# Variants of a minibinder against a DUF7716 protein

The target was a DUF7716 domain-containing protein from Burkholderiales.

Target sequence: MKLFEVIAKLETLDDEWCIVAKRPWSADAEAELVELTEDYRIPSAALSAGYEYFLEVSVALDAVLDGLGARLTSEQRVEAVIFYAENDAYPEWLYALRQEAAE

Starting binder sequence: QDFQEVARERGHAVLPYVDEDGDPWRVSGTLMGDEVFVYARDVEYTRASRAADVPLSEQRTFDDVLAVAREILR

All structures and outcomes below were computed rather than measured, so they are plausible but untested predictions.

## Glycine 11 to leucine

Changing glycine 11 to leucine left predicted binding about level with the starting design, which remained the reference, meaning the best design so far. This loop glycine had only grazed target Tyr95. Leucine rested against target Tyr95 and Gln99, but binder His12 lost its hydrogen bond to that tyrosine and binder Arg26 its packing against target Asp88. Gains and losses may have cancelled.

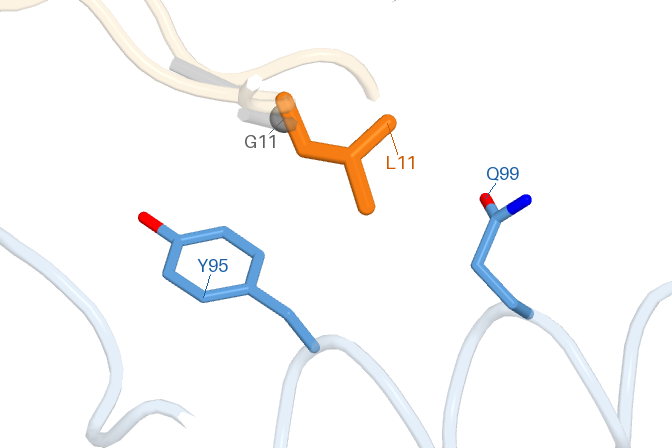
Glycine 11 to leucine, with the old residue in gray, the new in orange, and target Tyr95 and Gln99 in blue. Here and below, any dashes link polar atoms that lie close in one sampled model; the description keeps to bonds found in a majority of the models.

## Arginine 41 to isoleucine

The modelled interaction got much weaker on changing binder arginine 41 to isoleucine. From the third strand, arginine had lain against target Ala85 and Asp88, hydrogen bonding to the former's backbone and forming a salt bridge with the latter. A short, nonpolar side chain can make neither bond, which probably explains why the variant had no reliable placement.

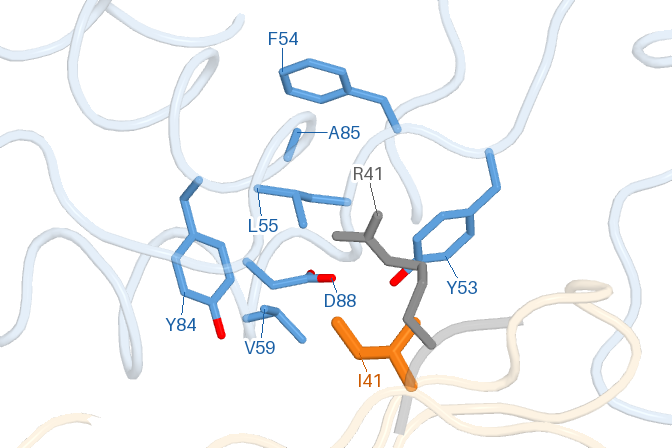
Arginine 41 to isoleucine, near target Tyr84, Ala85 and Asp88.

## Leucine 31 to tyrosine

Changing leucine 31 to tyrosine had a strongly negative predicted effect. This second-strand leucine had no consistent contact with the target, and the variant's binding position was uncertain. Contacts do not explain the result, though the larger ring might have disturbed the binder's own fold.

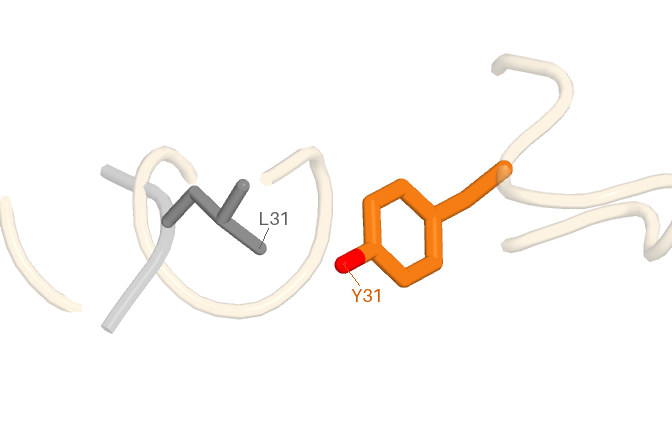
Leucine 31 to tyrosine, overlaid on the reference pose, with no target residue close enough to draw.

## Threonine 46 to phenylalanine

The change of threonine 46 to phenylalanine was predicted to weaken binding greatly. This loop residue had made a backbone-to-backbone hydrogen bond with target Ile42 and leaned on target Leu47. No dependable complex emerged with phenylalanine, whose bulk may have obstructed the backbone pairing.

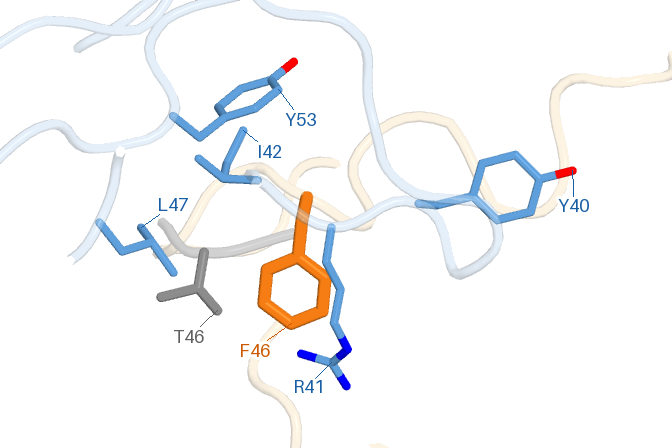
Threonine 46 to phenylalanine, overlaid on the reference pose near target Ile42 and Leu47.

## Arginine 47 to aspartate

The predicted effect of changing arginine 47 to aspartate was negative. The binder's loop arginine had lain against target Arg41, bringing like charges together. An acid would seem a better partner, yet the variant could not be placed with confidence, so simple charge matching did not account for the outcome.

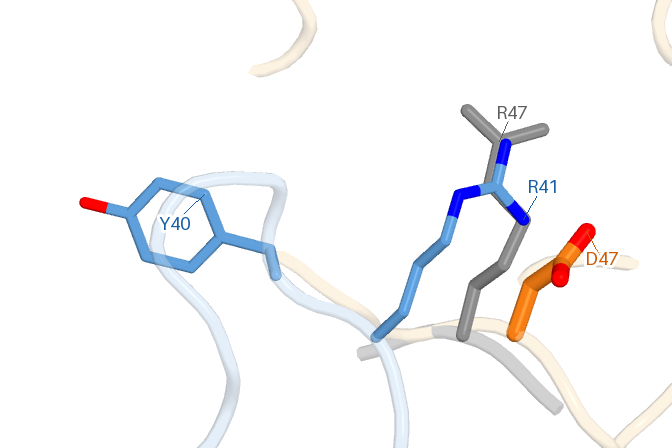
Arginine 47 to aspartate, beside target Tyr40 and Arg41.

## Alanine 48 to tryptophan

Changing alanine 48 to tryptophan made the modelled interaction weaker. Alanine had nestled against target Leu36 and Tyr40, its backbone hydrogen bonded to that of the tyrosine. The variant's arrangement was unresolved, suggesting that this part of the loop lacked room for a large ring system.

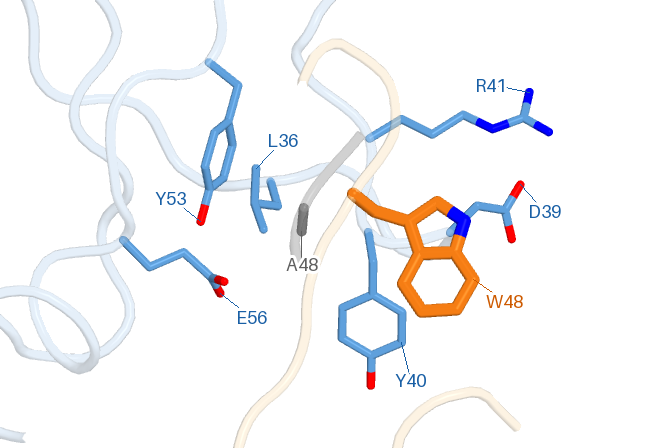
Alanine 48 to tryptophan, with target residues including Leu36 and Tyr40.

## Arginine 10 to tryptophan

Predicted binding was essentially unaffected by changing arginine 10 to tryptophan, and the reference stayed as it was. Either side chain, projecting from the first helix, merely brushed target Tyr95, so the aromatic surface apparently added little. Binder Arg26 lost its packing against target Asp88 without evident cost.

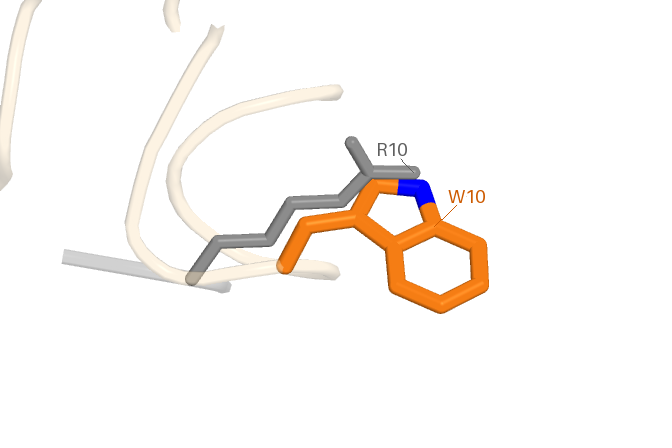
Arginine 10 to tryptophan, with no target residue near enough to show.

## Serine 28 to methionine

Changing serine 28 to methionine was predicted to weaken binding. Serine, on the second strand, had only lightly touched target Tyr84 and Asp88. Methionine gave no trustworthy bound structure, perhaps because its longer side chain crowded those residues.

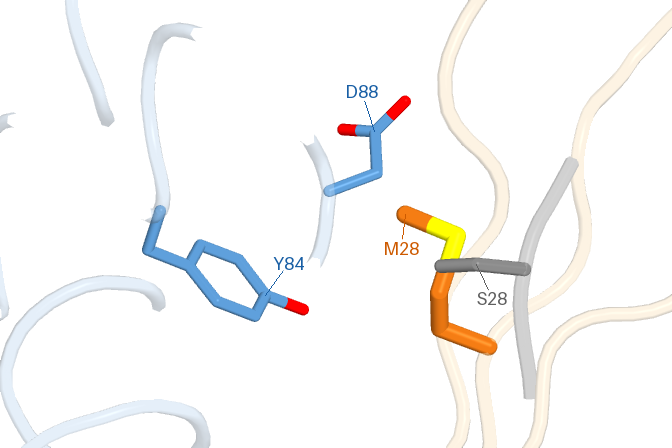
Serine 28 to methionine, near target Tyr84 and Asp88.

## Arginine 47 to tyrosine

With the change of arginine 47 to tyrosine, the modelled interaction became far weaker. Tyrosine removed the like charge beside target Arg41, but the binder found no well-defined position. As with aspartate, arginine's packing may have been worth more than any relief from repulsion.

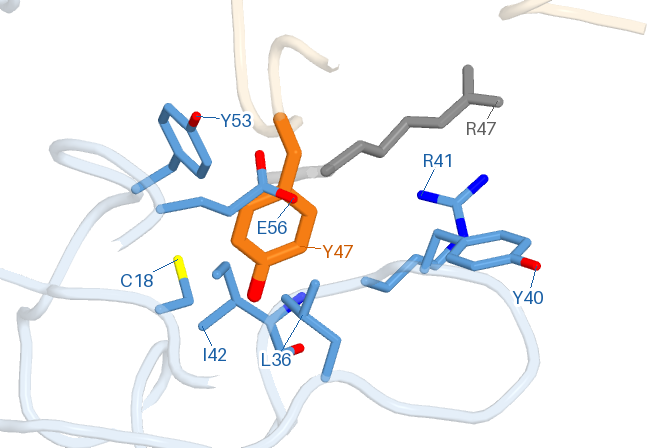
Arginine 47 to tyrosine, overlaid on the reference pose near target Tyr40, Arg41 and Ile42.

## Arginine 8 to leucine

Changing arginine 8 to leucine was predicted to strengthen binding, and this variant became the reference. Neither residue made lasting contact with the target, so the interface offers no explanation. Leucine might have stabilized the binder's first helix, where it sat.

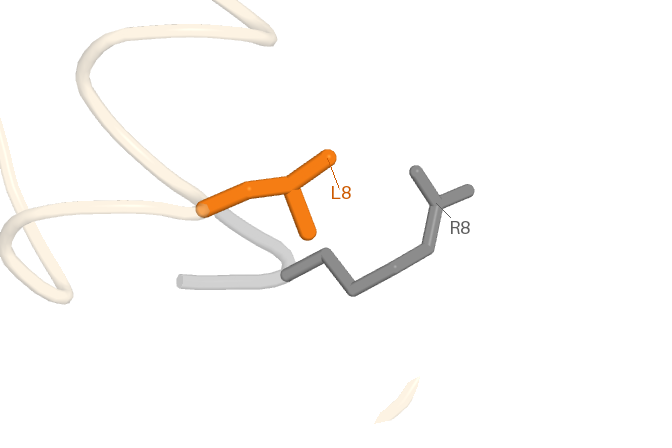
Arginine 8 to leucine, with no target residue within drawing range.

## Serine 49 to threonine

In the Leu8 reference, changing serine 49 to threonine had a large negative predicted effect. This loop serine had hydrogen bonded to target Tyr53 and Glu56, also reaching the glutamate through its backbone. Threonine kept a hydroxyl but yielded no convincing complex. Its extra methyl group plausibly spoiled the bonding geometry.

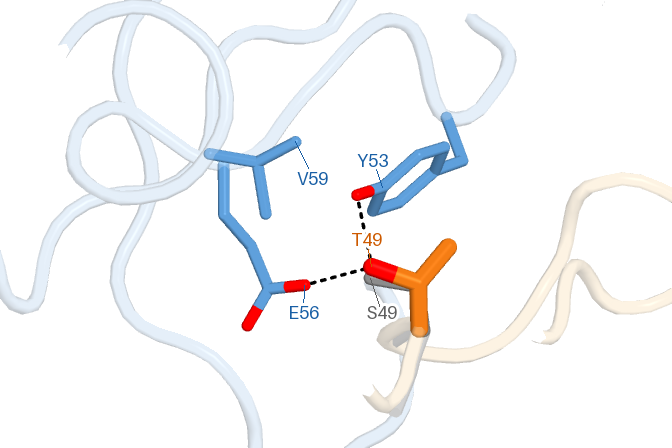
Serine 49 to threonine, beside target Tyr53, Glu56 and Val59.

## Serine 28 to glutamine

The modelled interaction weakened sharply on changing serine 28 to glutamine. Serine had just grazed target Asp88, while glutamine left the binder's placement in doubt. Since polar glutamine and nonpolar methionine both fared poorly, size seemed a likelier cause than polarity.

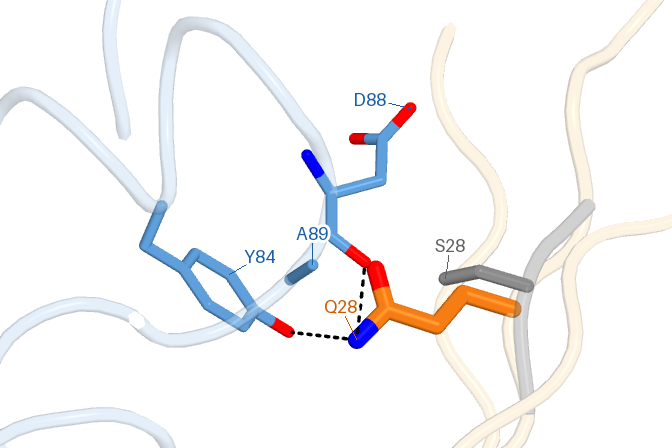
Serine 28 to glutamine, near target Tyr84, Asp88 and Ala89.

## Aspartate 53 to tyrosine

Changing binder aspartate 53 to tyrosine had a positive predicted effect and was carried forward with Leu8. Aspartate, on the fourth strand, had made no stable target contact. Tyrosine hydrogen bonded to the backbone of target Asp62, although binder Arg41 lost a hydrogen bond to the backbone of target Tyr84. Longer reach, and less negative charge near an acidic residue, may both have helped.

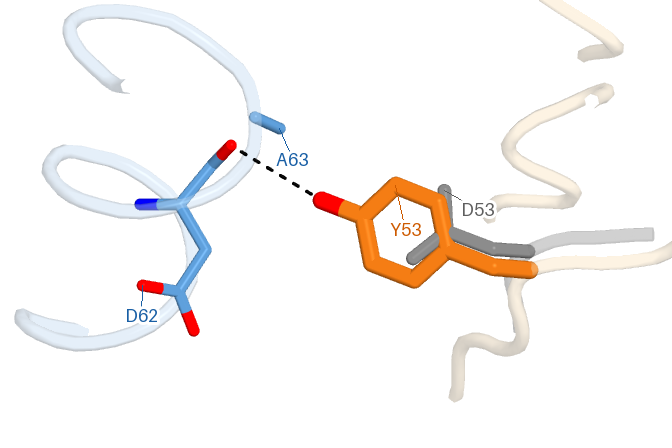
Aspartate 53 to tyrosine, beside target Asp62 and Ala63.

## Serine 28 to asparagine

Against this new reference, changing serine 28 to asparagine was predicted to weaken binding severely. Serine had again skimmed target Tyr84 and Asp88, and the variant could not be reliably positioned. Even a modest enlargement appeared to be too much here.

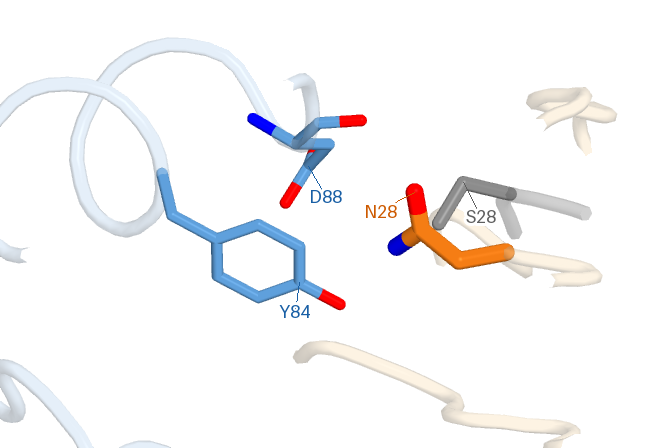
Serine 28 to asparagine, with target Tyr84 and Asp88.

## Arginine 47 to glutamate

Changing arginine 47 to glutamate made the modelled interaction much weaker. Glutamate still lay against target Arg41 and now formed a salt bridge with it, while binder Ser49 gained packing against target Tyr53. However, binder Thr46 lost contact with target Leu47, and binder Tyr53 lost its hydrogen bond to target Asp62. With aspartate and tyrosine also unfavorable, arginine may have supported a loop arrangement that suited the wider interface.

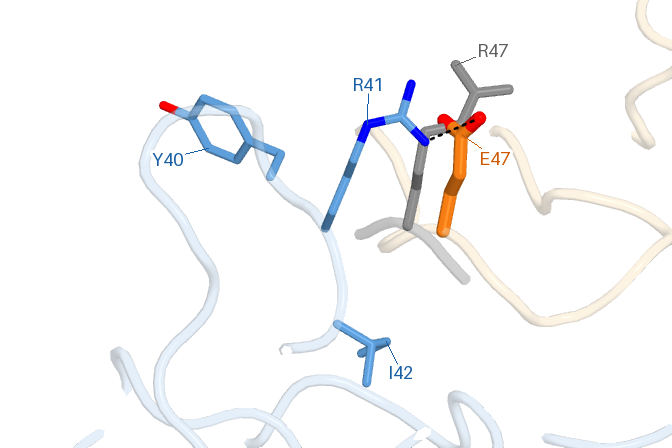
Arginine 47 to glutamate, near target Tyr40, Arg41 and Ile42.

## Tyrosine 39 to arginine

The change of tyrosine 39 to arginine was predicted to strengthen binding greatly, making this variant the reference. On the third strand, tyrosine had hydrogen bonded to target Tyr53 and rested against target Val59, Tyr84 and Asp88. Arginine preserved the hydrogen bond and the Val59 and Tyr84 contacts, but met Asp88 with a salt bridge, the likely source of the gain. Nearby, binder Arg41 gained packing against target Asp88 and gave up its packing and hydrogen bond with target Ala85.

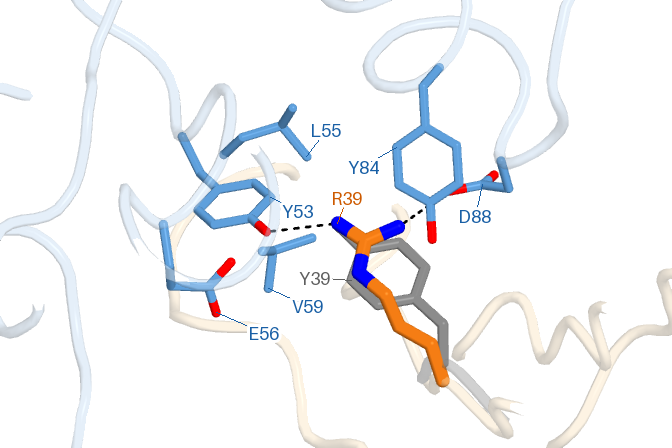
Tyrosine 39 to arginine, among target Tyr53, Val59, Tyr84 and Asp88.

## Methionine 32 to glycine

The predicted effect of changing methionine 32 to glycine was strongly negative. Methionine had reached from the second strand to target Ala63 and Asp66, whereas glycine only brushed target Arg98. New packing of binder Phe37 against target Val59, and binder Arg50 against target Tyr40, did not compensate. Removing the side chain probably cost buried surface and may have loosened the strand.

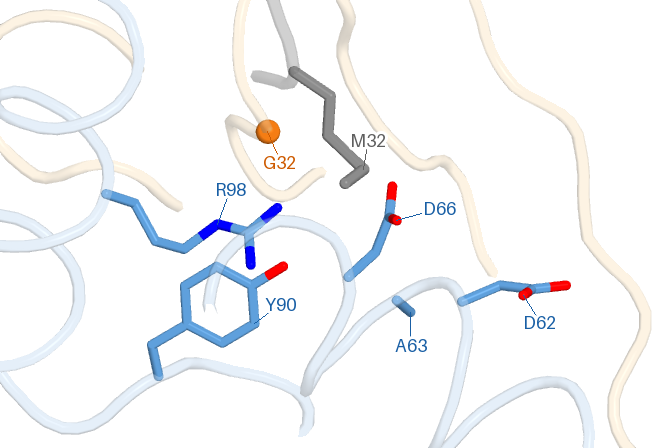
Methionine 32 to glycine, near target Ala63, Asp66 and Arg98.

## The resulting design

The best design combined arginine 8 to leucine, aspartate 53 to tyrosine and tyrosine 39 to arginine. Its interface was confidently modelled, and its predicted binding was far stronger than that of the starting design.

Final binder sequence: QDFQEVALERGHAVLPYVDEDGDPWRVSGTLMGDEVFVRARDVEYTRASRAAYVPLSEQRTFDDVLAVAREILR

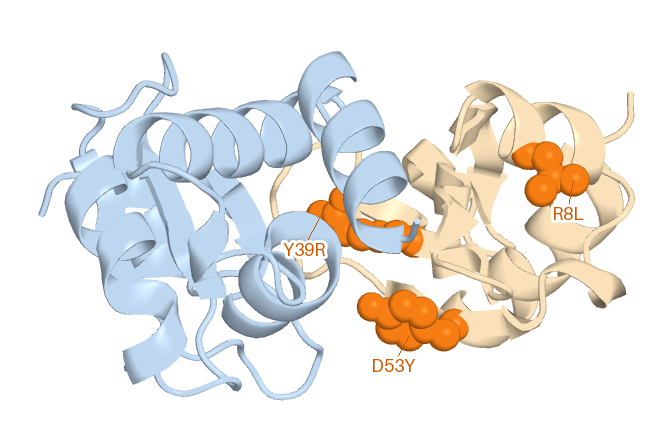
The final complex, with the target pale blue, the binder pale orange and the changed side chains as orange spheres.

## What this target wants from a binder

The predictions favored positive charge around target Asp88, which formed salt bridges with binder Arg26, Arg39 and Arg41. They also favored a substantial nonpolar side chain at binder position 32, tyrosine at binder position 53 and, away from the interface, leucine at position 8. Binder His12, Thr30, Phe37 and Tyr45 supplied further packing, though they, like Arg26, were never varied.

The binder loop from Tyr45 to Ser49 paired with the target's backbone and did best with its original residues: compact threonine at 46, arginine at 47 despite the neighboring like charge, small alanine at 48 and hydrogen-bonding serine at 49.

The predictions argued against enlarging binder positions 28, 31, 46, 48 and 49, replacing the binder's arginines at 41 and 47, or stripping away the side chain at 32.